# Shaping a Minibinder for a Sphingomonas DUF2541 Protein

The starting design was a helical minibinder of 64 residues with no well-defined position on its target, a DUF2541 family protein from Sphingomonas. All structures and effects on binding described here were computed, so they are presumably reasonable guesses but not measurements.

Target sequence: MQSIALMIGLTMVATAVPAEPQRGRWITLGTATLRLDSSQGIIRVRGTDRYRQVRLCVERRAVRIETARVEFARGTPQVLNVRRTVGAGNCTTAETLRRPNMRTVRLNVGRQNHGARPIVSVQARW

Starting binder sequence: SAFQQAVIDLLDRRRDRLRARIDAAGGADARARKERLDRFFFRLVARFNDFYNRYLKPVFDALA

Predicted starting complex, target first:
Amino acid sequence: MQSIALMIGLTMVATAVPAEPQRGRWITLGTATLRLDSSQGIIRVRGTDRYRQVRLCVERRAVRIETARVEFARGTPQVLNVRRTVGAGNCTTAETLRRPNMRTVRLNVGRQNHGARPIVSVQARW
Amino acid sequence: SAFQQAVIDLLDRRRDRLRARIDAAGGADARARKERLDRFFFRLVARFNDFYNRYLKPVFDALA
């Protein structure tokens, strides 16, 4: 009889949940440690899963990100005009991907001549 | 944190305005002047970021 009461309780909780489904959790798909002597960075995306949104997360050192060029398995790349300095421990705002099959993210960043190398990760979610 | 990034954003906007003034003034050395400006602001952001993470972040995390 406890199983029936538990099912009823779960049903009542489920009916109280908002009608719209929750978005998935952010998953890190690739990471690169940027070179200090270059304004370019490349993050290769692992896996074949499909995603709806992307963001870039920065660790170790702040980095000025001008653009991020998202390259897909097929189709025209999508350019994200970030144009912000992202602090270590922070991420860009989420951007909706035009295509789900992301393969590579190419960064155009501010050059840095000294100090720790920034780490940039690509995160995505459905 | 929102406070940390807001300070960085303020510095970033100031840098962008100064770069625009360099471009408007022109001159053969505009690229070099912008590169010096970028290095100055990057050092400033890096120092703030290190100070924040060392001294302020633990306090803000404890208060959350």

## 1. Q to Y at position 5

The design with Q to Y at position 5, in the binder's first helix, was predicted to bind less avidly than the starting design. An aromatic ring replaced a flexible amide, but neither design could be placed reliably, so no contact explained the loss.

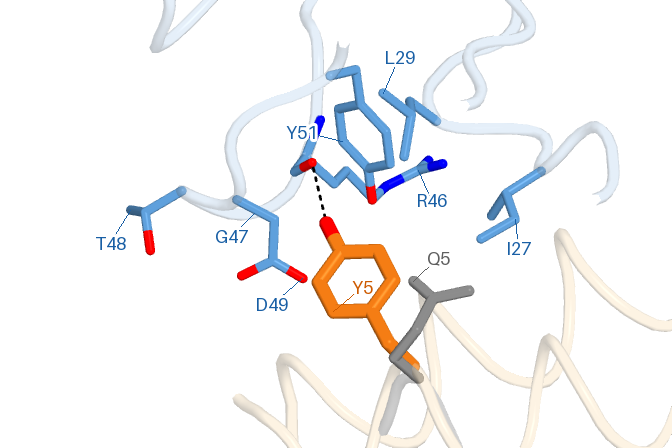
Q to Y at position 5, with the old binder overlaid on the new pose: old side chain gray, new orange, and target residues including I27, R46 and Y51 blue. Here and below, any dashes link polar atoms that lie close in one sampled model; the discussion ignores those that don't recur across predictions.

## 2. Q to D at position 5

According to the prediction, Q to D at position 5 made the binder worse at holding the target. The side chain became shorter and acidic, but the placement remained uncertain and the cause unclear.

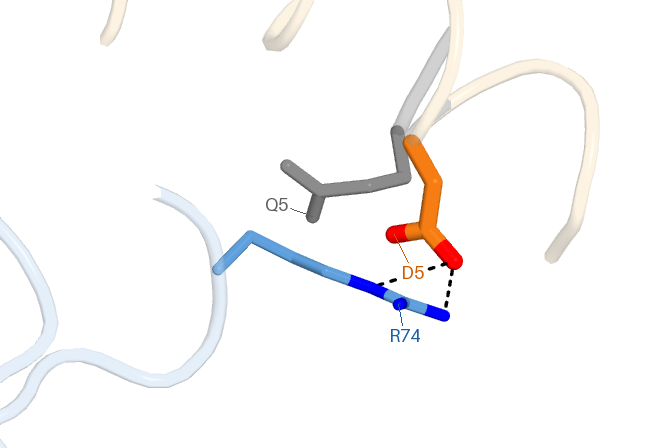
Q to D at position 5, with target R74 and the old binder overlaid on the new pose.

## 3. A to Q at position 46

With A to Q at position 46, in the second helix, the binder likely ranked far above the starting design. It now sat in a defined position. Q46 lay against target R61 and A62 and formed hydrogen bonds with the A62 backbone and target Q112. Glutamine's reach and amide group, which alanine lacks, probably supplied an anchor. The change was carried forward.

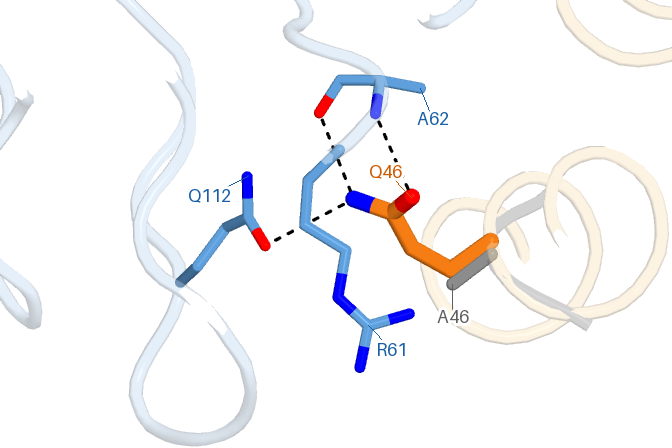
A to Q at position 46, with target R61, A62 and Q112.

## 4. F to L at position 42

The design with F to L at position 42, one helical turn from binder Q46, was expected to bind far more avidly than the best design so far. F42 had touched target A62, V63 and Q112. L42 kept only Q112, while binder V45 came to rest against target T85. The smaller hydrophobic side chain may have let the helix settle more comfortably. This change was also kept.

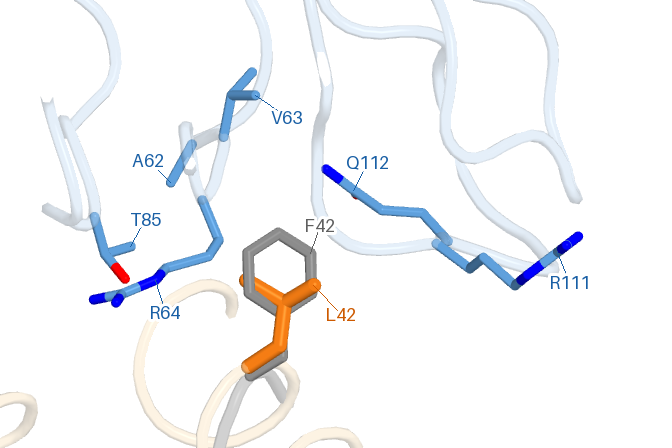
F to L at position 42, with target residues including A62, V63, T85 and Q112.

## 5. L to A at position 42

According to the prediction, L to A at position 42 made the binder far worse at holding the target. L42 had leaned on target Q112, whereas the alanine design could not be placed reliably. A methyl group was probably too small to provide that support.

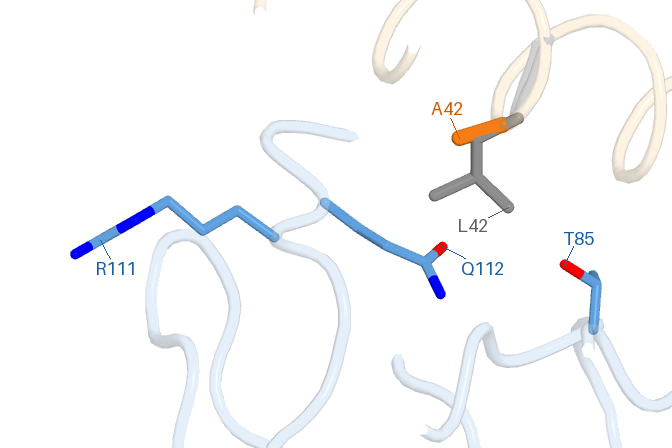
L to A at position 42, overlaid on the earlier pose, with target T85, R111 and Q112.

## 6. Q to D at position 5

With Q to D at position 5, now alongside L42 and Q46, the binder likely ranked far below the best design so far. Q5 had rested on target R84 and hydrogen-bonded to target N90 and the backbone of T85 and G87. With aspartate, the placement became uncertain. Its shorter side chain cannot donate hydrogen bonds when charged, and presumably could not sustain this network.

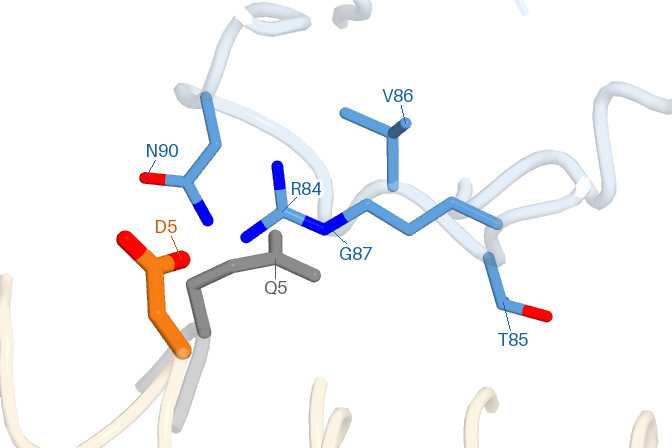
Q to D at position 5, overlaid on the earlier pose, with target R84 through G87 and N90.

## 7. Q to R at position 46

The design with Q to R at position 46 was predicted to bind less avidly than the best design so far. Arginine preserved glutamine's contacts with target R61, A62 and Q112, but brought a positive charge close to R61. Binder L42 also lost touch with target Q112. Repulsion and the lost packing could both have contributed.

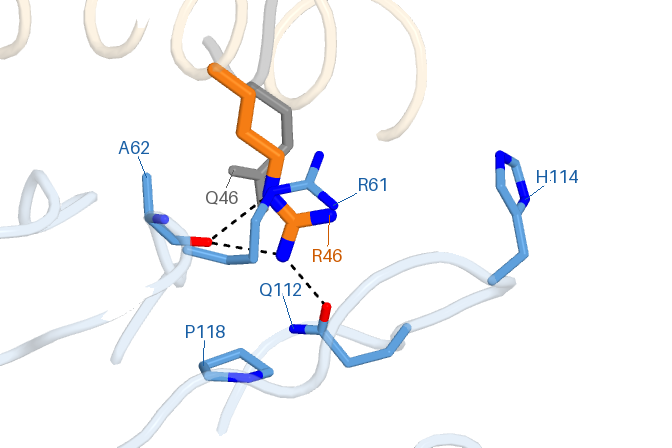
Q to R at position 46, with target residues including R61, A62 and Q112.

## 8. S to R at position 1

According to the prediction, S to R at position 1, in the amino-terminal loop, made the binder worse at holding the target. The S1 backbone had hydrogen-bonded to target N90, which R1 only grazed. Added positive charge may have been unwelcome at this arginine-rich site, although no specific repulsion appeared.

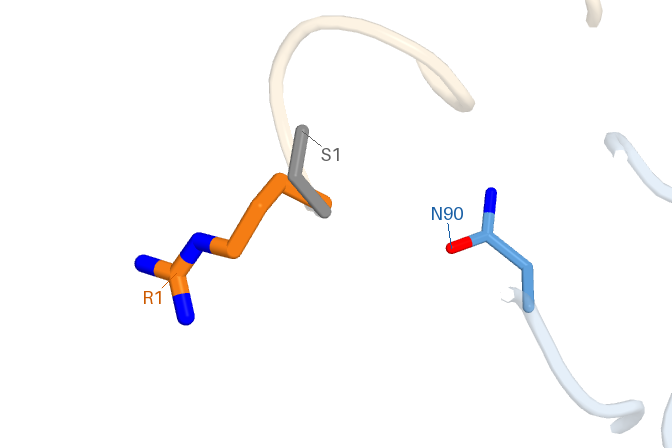
S to R at position 1, with target N90.

## 9. L to D at position 42

With L to D at position 42, the binder likely ranked far below the best design so far. D42 traded leucine's packing against target Q112 for a salt bridge with target R61. Target R64 also gained packing from binder R15 and a salt bridge with binder D16. However, binder Q46 lost its packing against target A62 and its bond to Q112, and binder N49 lost its bond to the target's A88 backbone. The new charge pairs apparently could not compensate.

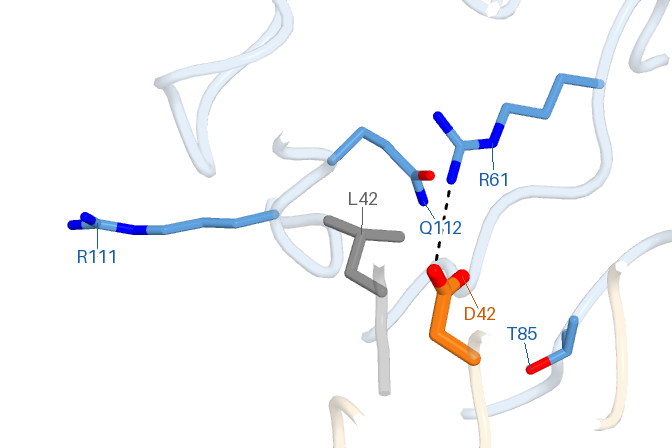
L to D at position 42, with target R61, T85, R111 and Q112.

## 10. Q to E at position 5

The design with Q to E at position 5 was expected to bind far less avidly than the best design so far. It no longer had a dependable position on the target. Glutamate matches glutamine's length but replaces the amide with a charged carboxylate, suggesting that the bonds to target T85, G87 and N90 needed the amide's chemistry as well as its reach.

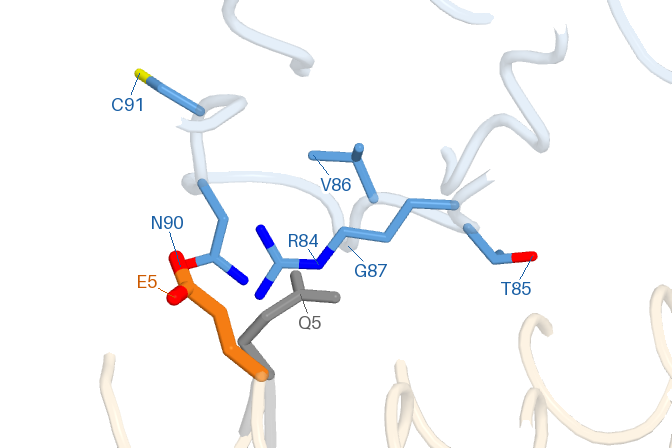
Q to E at position 5, overlaid on the earlier pose, with target residues including T85, G87 and N90.

## 11. D to T at position 12

According to the prediction, D to T at position 12, in the first helix, made the binder far worse at holding the target. D12 had formed a salt bridge with target R64 and nestled against target T85, hydrogen-bonding to its side chain and backbone. Threonine only brushed both residues, probably because a neutral hydroxyl on a short branch could not replace the carboxylate.

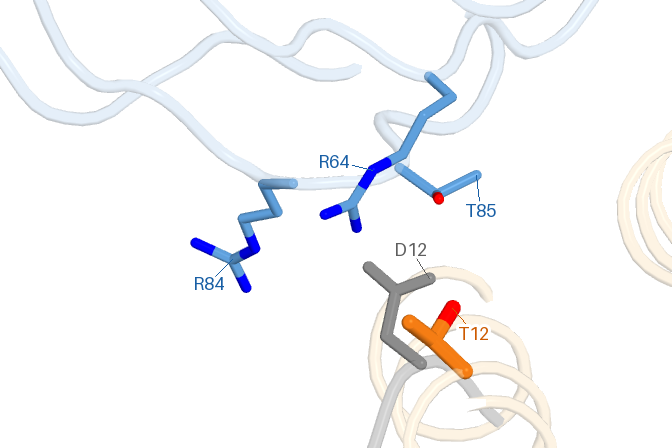
D to T at position 12, with target R64, R84 and T85.

## 12. S to M at position 1

With S to M at position 1, the binder likely ranked alongside the best design so far. The backbone bond to target N90 gave way to faint contact with target R84, suggesting that this bond was dispensable. Serine was retained.

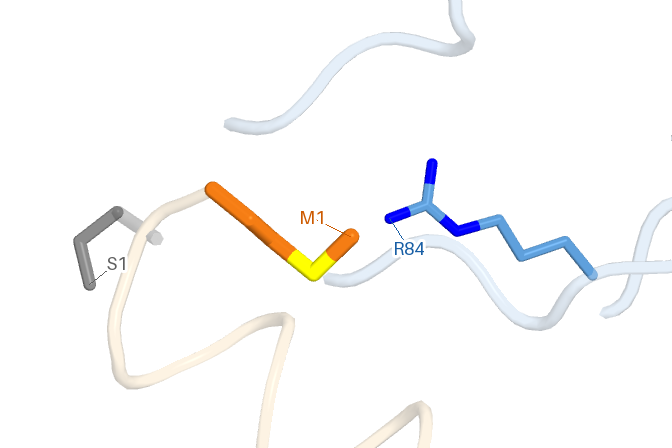
S to M at position 1, with target R84 and the old binder overlaid on the new pose.

## 13. Q to M at position 5

The design with Q to M at position 5 was predicted to bind far less avidly than the best design so far. Methionine lay against target V86 and N90 but made none of glutamine's hydrogen bonds. Nonpolar packing by a side chain of similar size seemed a poor substitute.

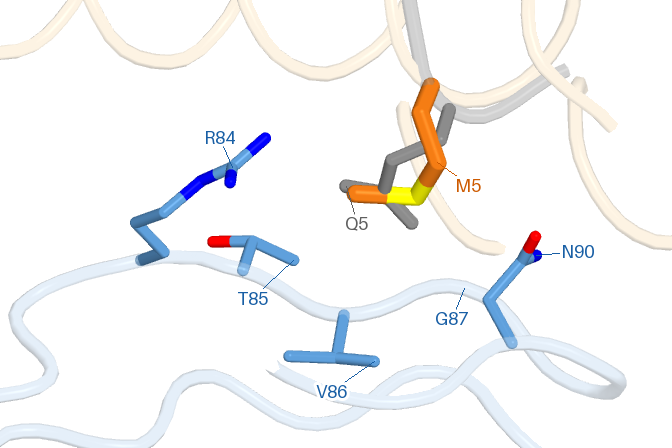
Q to M at position 5, with target R84 through G87 and N90.

## 14. N to L at position 53

According to the prediction, N to L at position 53, in the second helix, made the binder better at holding the target. N53 had skimmed target A88, and L53 touched target R60 and A88 only lightly, so the contacts explained little. Leucine favors helices more than asparagine does and may have steadied this one. The change was carried forward.

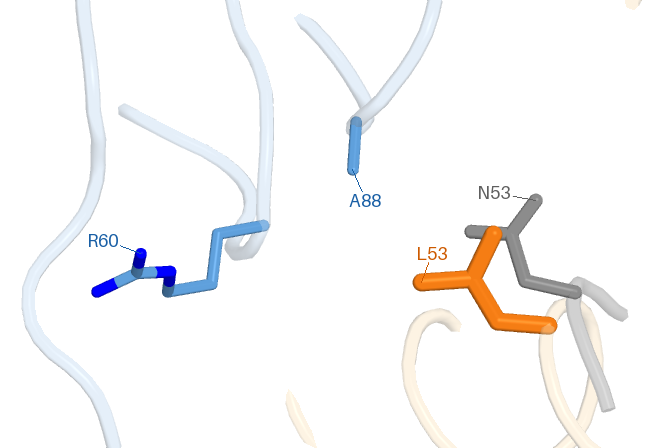
N to L at position 53, with target R60 and A88.

## 15. Q to A at position 46

With Q to A at position 46, the binder likely ranked far below the best design so far. Q46 had by now been hydrogen-bonding to target R61 as well as Q112 and the A62 backbone. Alanine kept only packing against R61. Although binder N49 gained packing against target A88, the reversal supported the idea that Q46 was an anchor.

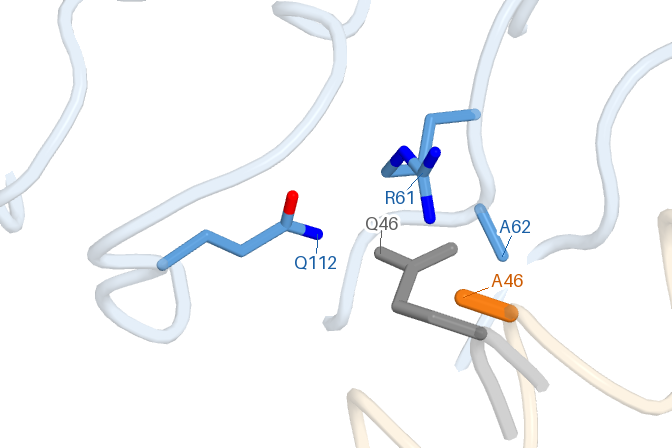
Q to A at position 46, with target R61, A62 and Q112.

## 16. I to Y at position 8

The design with I to Y at position 8, in the first helix, was expected to bind far less avidly than the best design so far. I8 had rested on target T85. Tyrosine also reached target A62 and G87, and binder R15 gained a salt bridge with target E66. Yet hydrogen bonds from binder Q4 to target N90 and from binder N49 to the target's A88 backbone disappeared. The bulky ring may have pushed the interface out of alignment.

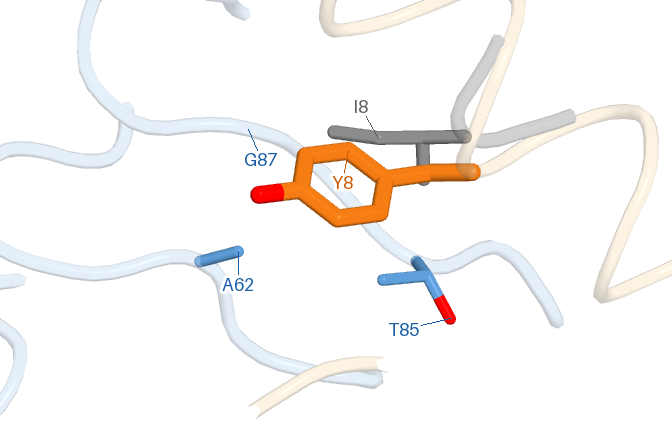
I to Y at position 8, with target A62, T85 and G87.

## 17. L to P at position 42

According to the prediction, L to P at position 42 made the binder far worse at holding the target. Where leucine had met target Q112, proline made no lasting contact. Binder V45 lost its packing against target T85, and binder Q46 its bond to target R61. Proline lacks the backbone hydrogen used in helical bonding and probably distorted the second helix.

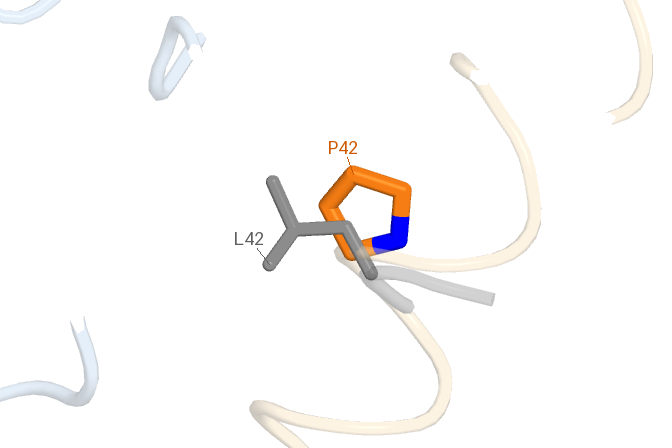
L to P at position 42, with the old binder overlaid on the new pose and no target residue near enough to draw.

## 18. N to V at position 49

With N to V at position 49, in the second helix, the binder likely ranked alongside the best design so far. N49 had pressed against target A62 and bonded to the A88 backbone, whereas valine scarcely reached either. Binder Q4 and Q46 lost bonds to target N90 and R61, respectively, but gained packing against target G87 and Q112, and binder V45 lost its packing against target T85. These shifts may have balanced out. Asparagine was retained.

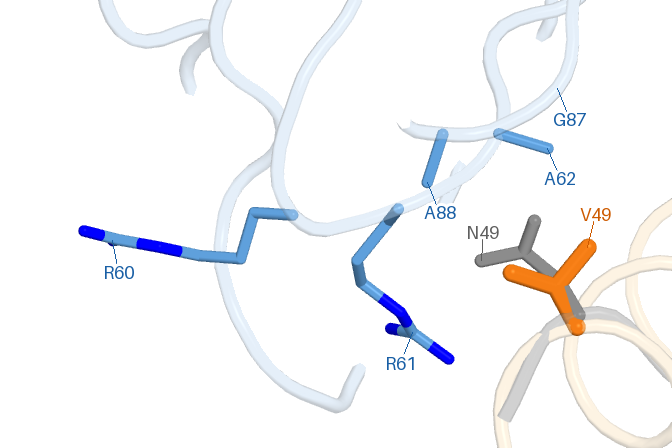
N to V at position 49, with target residues including R61, A62, G87 and A88.

## The final design and the target's preferences

The best design overall was design 14, combining A to Q at position 46, F to L at position 42 and N to L at position 53. It had a confidently modelled interface and was predicted to bind far better than the starting design.

Final binder sequence: SAFQQAVIDLLDRRRDRLRARIDAAGGADARARKERLDRFFLRLVQRFNDFYLRYLKPVFDALA

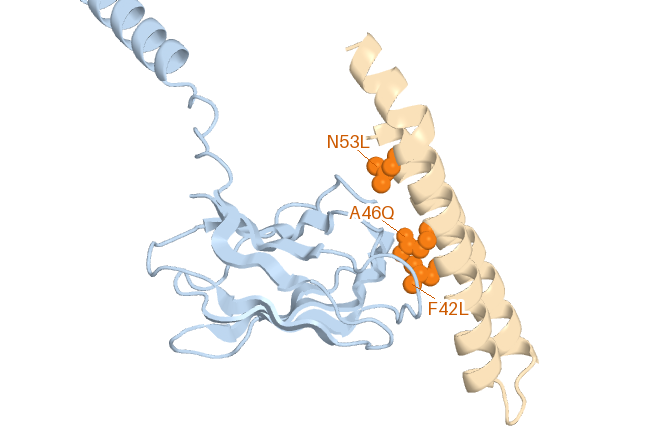
The final complex, with the target pale blue, the binder pale orange and side chains that differ from the start as orange spheres.

The predictions favored two helices set against the target's strands and loops around R61 to R64, R84 to N90 and Q112. Binder Q5, D12 and Q46 appeared to carry the interface, each hydrogen-bonding to both backbone and side chains of the target. Glutamine was preferred at positions 5 and 46, and aspartate at position 12. Binder D9 and D50 added salt bridges to target R84 and R61, respectively, although neither was varied.

Medium-sized aliphatic side chains were favored around these anchors: binder I8 against target T85, binder L42 against target Q112, and binder L53 at the margin. Positions 1 and 49 tolerated methionine and valine, respectively.

The predictions argued against acidic, aromatic or nonpolar replacements at position 5, tyrosine at 8, threonine at 12, alanine at 46, and arginine at 1 or 46. At position 42, they disfavored an aromatic ring, a very small side chain, an acid and proline. Even on this arginine-rich surface, extra salt bridges did not rescue designs that disturbed the existing packing and hydrogen bonds.